# Mutating a nanobody against a phage major tail protein

The target was a TP901-1 family phage major tail protein from Lactobacillales, or possibly one domain of it, and the binder was a 118-residue nanobody.

Target sequence: MAEAQKGIDVIWLFRLIEEEGTENAFKIAFQTEGELTETRDADSVATKDGSIRIPGALETEGSMTAIYSKNDPNDKKLREALRKGAKVGFWELDSAETNELGKYAATYYEGYVTERNKSFGAEDATEIEYTYSMEGEGQDGYATLSEEIERVVQYAFKDTTPVTGVPEG

Starting nanobody sequence: EVQLQASGGGLVQPGGSLRLSCAASGITIGNYDMSWYRQAPGKQREVVATIGVFGATKYQDSVEGRFTISRDMAKNTVYLQMNSLKPEDTAVYFCNAEGFPPSNGEYWGQGTQVTVSS

Predicted starting complex, target first:
């Protein structure tokens, strides 16, 4: 039976390309929103027989919003990647879609962080948003999640309740 | 030119332990889901344990709690620590690398025999 993808099931994971031989991919804690946009223009070209359309390049952008965590080393890595123009690997992972081996559907992109927005109000939690621009096409595949990441995804509907010290039934 | 060299198999009594090693060359294991598979005579090859690109581990139910997969990125090597071995663990064990992104490809190592008998 067809089932709608829930936004709470989709998370972004990251790794700096320069760290591929030494580091695991990481997430930003408390992601609340994510977006992926793929766009291709079709340009009109005049010919002797009239106009035709020629497809342009694929442009892919993504974004992620999270509640800001003080002193998060993963936030520091992304901020530095933005500042120095370092190439980043991005995974868009759907925790609700698994294959027969229990791995989760994901799409991998490479690109650059292009914007970091930190917003704050006197009475609200600080939010952080990253925007990134990808090169080329995404590659679909399946990824192995840690038990820790699986727990975070499954608790995302409980955005007001700390999970520390409270067992899930 | 990509090679996965599995070693550490042998004959062991029930309840014993072995540590398998899979030394990789021609790839960087951090870009792969690294798995141990096993194949007993007359049976299909089955996944035993996986350590993923993100560092996550997963185990077949029959070995969970007894086997531990780990990796050393500096040595480009994956390990399988097998404790409390049972006769049903007898098999040829294979190391596998499955790339993510998929463009990294998939590779298999030579098997190493594990025999558990009294």

Residues are numbered sequentially along each chain, without an antibody numbering scheme. All structures and effects on binding described here were computed, and none was measured.

The site lay mostly on the target's strands and loops. Target L13, A25, W91, Y108, A143 and L145 offered nonpolar surface to the nanobody's CDR2 and CDR3, while polar and charged target residues, including R15, N24, K103, Q139 and T144, supplied hydrogen bonds and salt bridges. Each variant was made from the best design so far, called the baseline, and compared with it.

## P101I

Binder P101, in CDR3, rested against target Y108 and Q139. Replacing it with isoleucine was computed to be unfavorable, and the mutation was dropped. The variant had no reliable pose, so its contacts could not be read. Proline restricts the backbone, and the loop may have depended on that restraint.

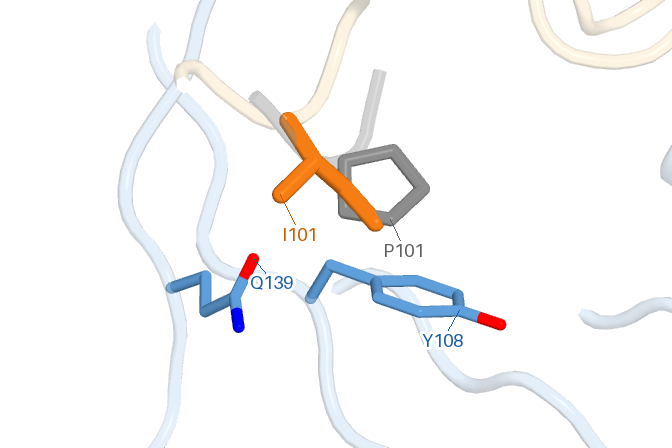
Binder P101I beside target Y108 and Q139, with the old side chain in gray, the new one in orange and target residues in blue. Dashes in these pictures mark polar contacts in a single prediction; the text counts only contacts that most of the models share.

## D33I

Binder D33, in CDR1, lay against target K103, formed a salt bridge with it and hydrogen-bonded to target T144. The isoleucine variant underperformed in silico and was discarded. Its placement was uncertain, but a hydrocarbon side chain can make neither polar interaction, which probably explained the result.

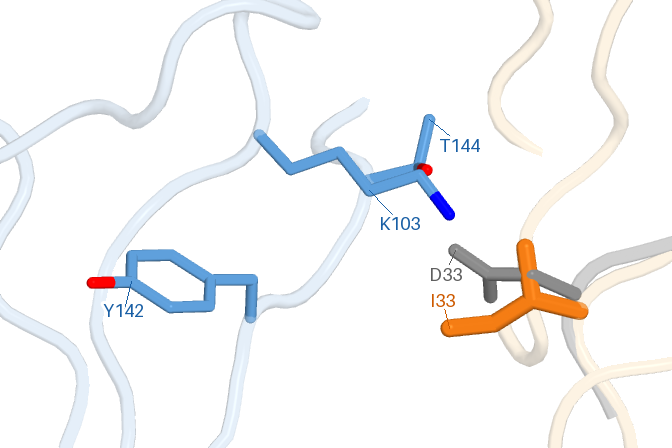
Binder D33I, overlaid on the baseline pose, with target K103, Y142 and T144.

## D33P

The next variant put proline in place of the same aspartate, the partner of target K103 and T144. This was predicted to diminish binding, so D33 stayed. No dependable pose emerged. Proline removes the charge and the backbone NH, and may also have strained the end of CDR1.

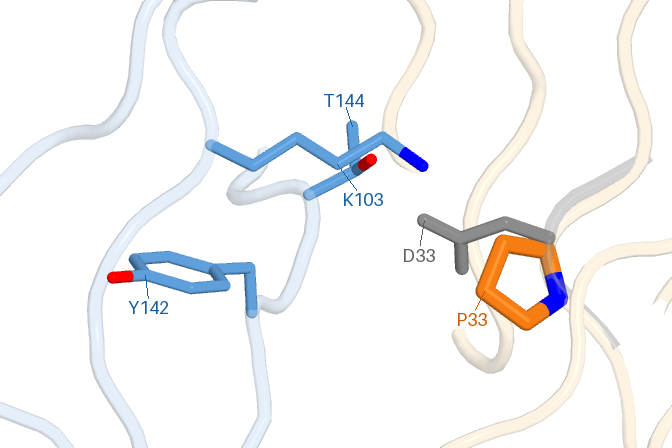
Binder D33P, superimposed on the baseline pose, near target K103, Y142 and T144.

## D33T

Threonine offered a small polar replacement for binder D33 and its bonds to target K103 and T144. It was inferior by the score and was not kept. The model could not place this variant with confidence. A hydroxyl can hydrogen-bond, but it presumably could not stand in for a charge facing lysine.

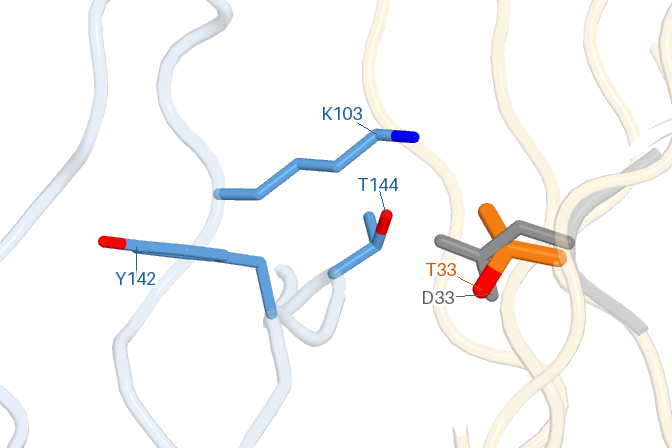
Binder D33T with target K103, Y142 and T144.

## N31D

Binder N31, in CDR1, hydrogen-bonded to target R15. Mutation to aspartate was computed to be unfavorable, leaving the baseline unchanged. An acid might seem a natural partner for arginine, but target E20 was also nearby and may have repelled it. With the pose unresolved, that explanation remained tentative.

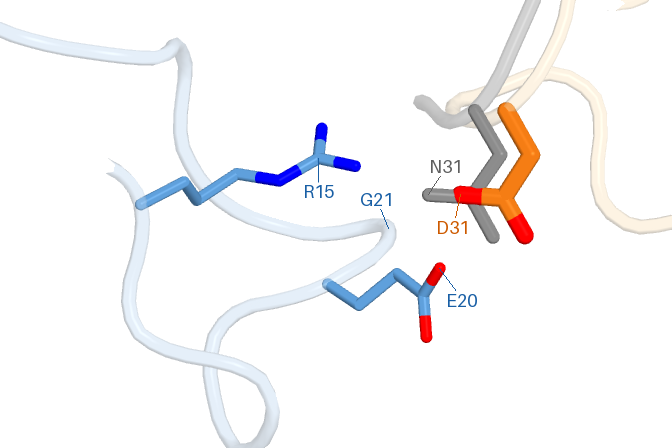
Binder N31D near target R15, E20 and G21.

## D33N

Asparagine replaced binder D33 with a neutral side chain of nearly the same shape, opposite target K103 and T144. The variant underperformed in silico and was set aside. It too lacked a trustworthy pose. Because size and polarity were largely preserved, this was the clearest suggestion that the negative charge itself mattered.

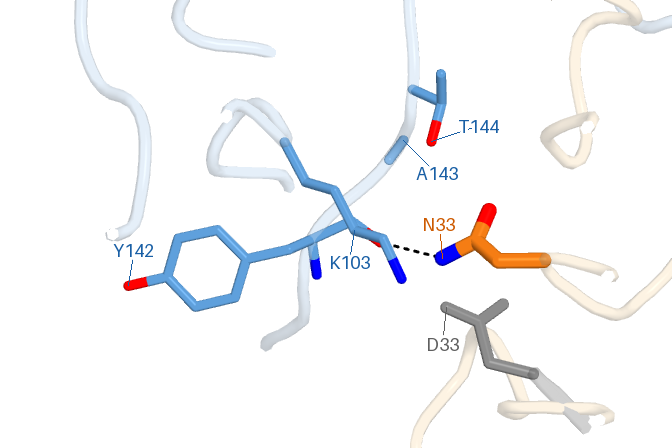
Binder D33N with target K103, Y142, A143 and T144.

## S103T

Binder S103, in CDR3, hydrogen-bonded to target Q139 through both its side chain and backbone. The threonine variant was about level by the score, and serine was retained. Threonine keeps the hydroxyl, but the predicted pose was too uncertain to show whether the bonds survived.

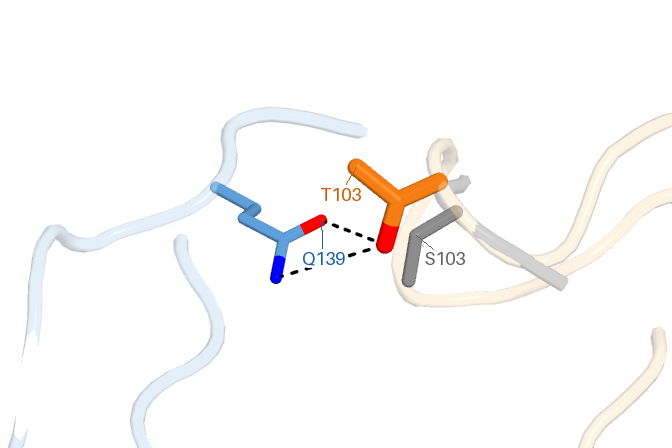
Binder S103T beside target Q139.

## G55N and F100W

This variant combined two mutations. Binder G55, in CDR2, only grazed target N24, while binder F100, in CDR3, sat against target W91, A106, Y108, G141 and A143. Together, G55N and F100W were predicted to boost binding greatly, and both entered the baseline.

N55 now leaned on target N24. W100 kept most of the phenylalanine's neighbors and reached target Y142, although the A106 contact was absent in this model. Binder V53 also gained a backbone-to-backbone hydrogen bond with target A25. The larger indole may have covered the aromatic patch better, and asparagine may have helped seat CDR2. Neither mutation was tested alone, so the credit could not be divided.

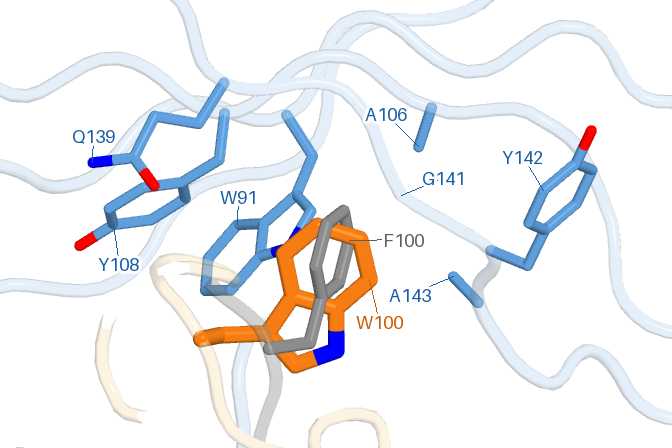
Binder F100W among target W91, A106, Y108, Q139, G141, Y142 and A143.

## V53I

Binder V53, in CDR2, touched target W91 and shared that backbone hydrogen bond with target A25. Enlarging it to isoleucine was computed to be unfavorable, so valine stayed. I53 kept both interactions, and the contacts did not explain the decline.

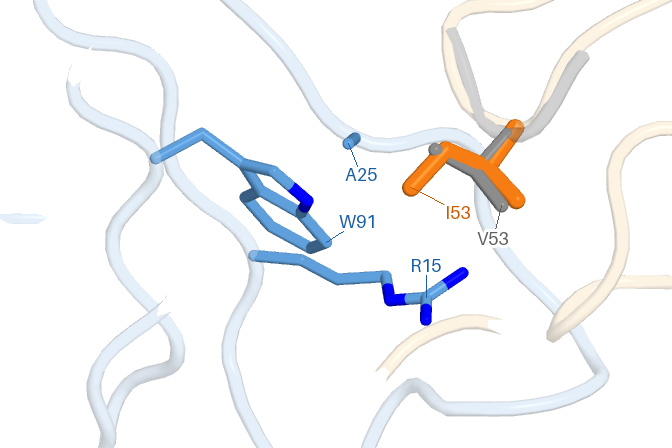
Binder V53I with target R15, A25 and W91.

## D33E

In the current baseline, binder D33 still made its salt bridge with target K103 and its hydrogen bond to target T144. The glutamate variant outperformed it in silico and became the new baseline.

E33 preserved both interactions, added a hydrogen bond to the backbone of target T144 and contacted target A143, although binder T50 lost touch with T144. All the neutral replacements here had fared worse, whereas glutamate kept the charge. Its extra methylene probably let the carboxylate engage the target backbone without giving up the lysine.

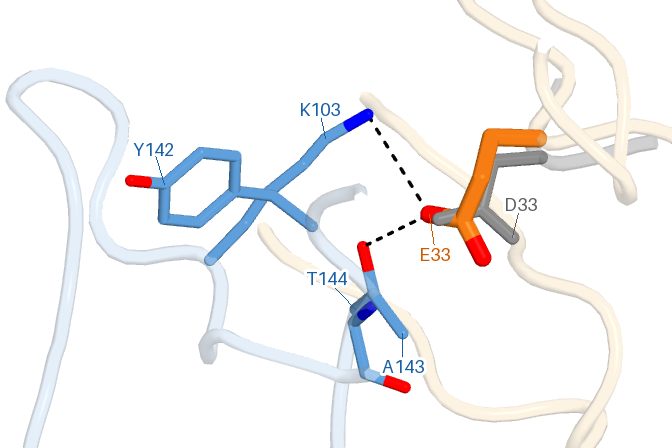
Binder D33E with target K103, Y142, A143 and T144.

## P101M

Binder P101, still against target Y108 and Q139, was next exchanged for methionine. This was predicted to diminish binding sharply, and proline was kept.

M101 touched target Y108 but no longer Q139. Binder S103 lost its backbone hydrogen bond to target Q139, binder V53 lost its bond to target A25, and binder K58 shifted from target G102 to T144. These scattered changes, together with the isoleucine result, suggested that proline held CDR3 in a shape that helped seat the whole nanobody.

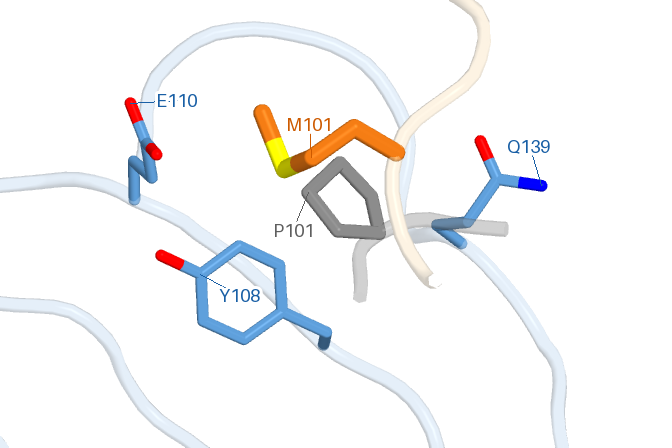
Binder P101M near target Y108, E110 and Q139.

## N31R and T57L

Binder N31 by now hydrogen-bonded to both target R15 and E20 and rested against E20. Binder T57, in CDR2, made only glancing contact with target T144 and L145. Changing them to arginine and leucine, respectively, was inferior by the score, and neither mutation was carried forward.

R31 formed a salt bridge with target E20 but gave up the bond to R15, while L57 merely brushed target S146. Binder T50 regained target T144, and binder M73 lost target E23. As with N31D, a charge at position 31 may have suited one neighbor and repelled the other, where a neutral amide could bond to both. T57L might also have caused the decline.

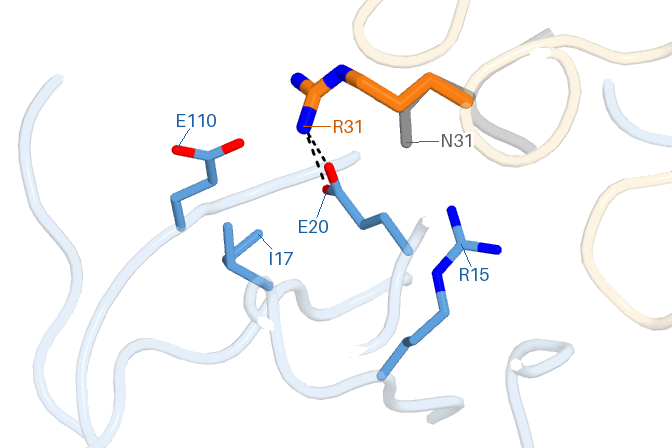
Binder N31R with target R15, I17, E20 and E110.

## A56D

Binder A56, in CDR2, lay along target T144, L145 and S146. Mutation to aspartate was computed to be favorable and was adopted into the baseline.

D56 kept those contacts, formed a salt bridge with target K27 and hydrogen-bonded to the backbone of target S146. Binder V53 gained packing against target A25, while binder G30 lost its backbone bond to target R15 and binder F54 lost contact with target A143. The gain probably came from placing a carboxylate within reach of both a lysine and a backbone donor, much as E33 did.

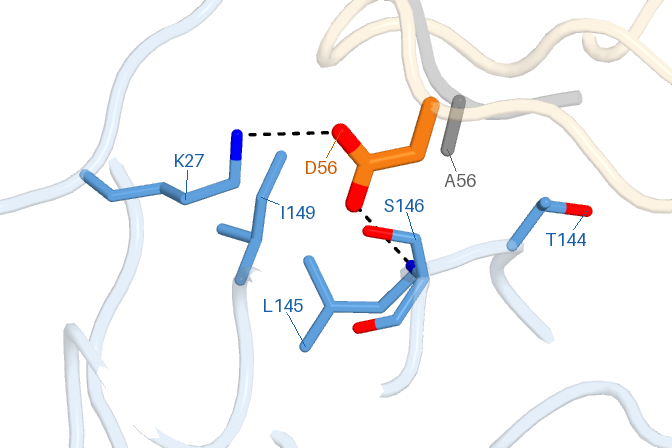
Binder A56D with target K27, T144, L145, S146 and I149.

## E98D

Binder E98, in CDR3, formed a salt bridge with target K103. Shortening it to aspartate was computed to be roughly neutral, and the baseline kept glutamate. D98 had no persistent contact with the target. The bridge therefore seemed to contribute little, perhaps because binder E33 already paired with the same lysine.

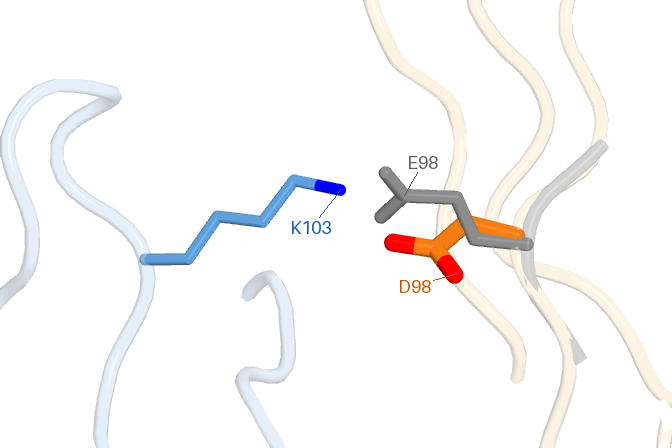
Binder E98D and target K103.

## F54Y

Binder F54, in CDR2, nestled among target L13, A25, W91 and L145. The tyrosine variant underperformed in silico by a wide margin and was rejected.

Y54 still touched target L13 and A25 but traded W91 and L145 for F26, K27 and I149. The salt bridge from binder D56 to target K27 disappeared, as did the hydrogen bond from binder N31 to target E20, although binder G30 recovered its bond to target R15. The nonpolar pocket probably could not accommodate the hydroxyl, so the ring shifted and disturbed its surroundings.

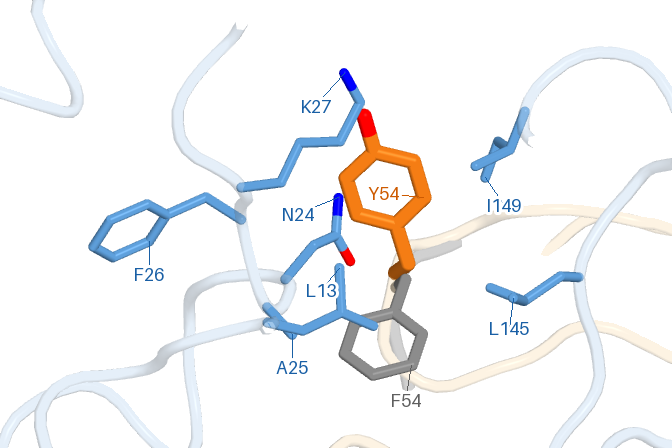
Binder F54Y among target L13, N24, A25, F26, K27, L145 and I149.

## The final design

The best design carried D33E, G55N, A56D and F100W. It was far superior to the starting nanobody by the score, and its interface was predicted with confidence.

Final nanobody sequence: EVQLQASGGGLVQPGGSLRLSCAASGITIGNYEMSWYRQAPGKQREVVATIGVFNDTKYQDSVEGRFTISRDMAKNTVYLQMNSLKPEDTAVYFCNAEGWPPSNGEYWGQGTQVTVSS

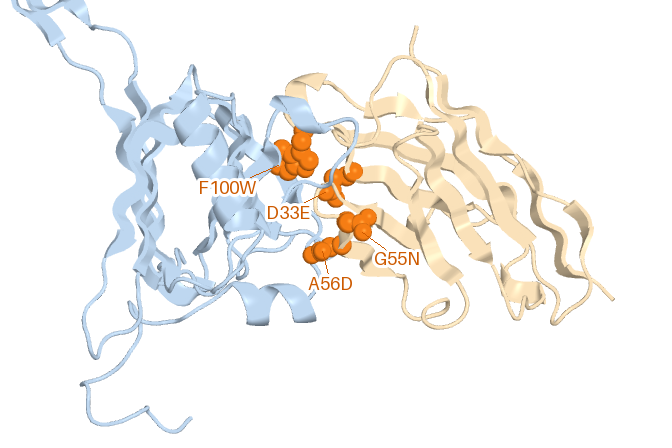
The final complex, with the target in pale blue, the binder in pale orange and the side chains that differ from the start as orange spheres.

## What this target wants from a binder

The predictions favored a nonpolar center around target W91, contacted by binder V53, F54 and W100. Valine was preferred to isoleucine at 53, and phenylalanine was strongly preferred to tyrosine at 54. Tryptophan at 100, against target W91 and Y108, was favored in combination with asparagine at 55, against target N24.

Around that center, the models favored acids that reached both a target lysine and the target backbone: binder E33 for K103 and T144, and binder D56 for K27 and S146. Binder position 31 appeared best served by neutral asparagine between target R15 and E20, and position 101 by proline against target Y108 and Q139. Conservative changes at binder positions 98 and 103 made little computed difference.

The predictions argued against removing the charge at binder position 33, replacing the proline at 101, adding bulk at 53 or a hydroxyl at 54, and, less certainly, putting either charge at 31.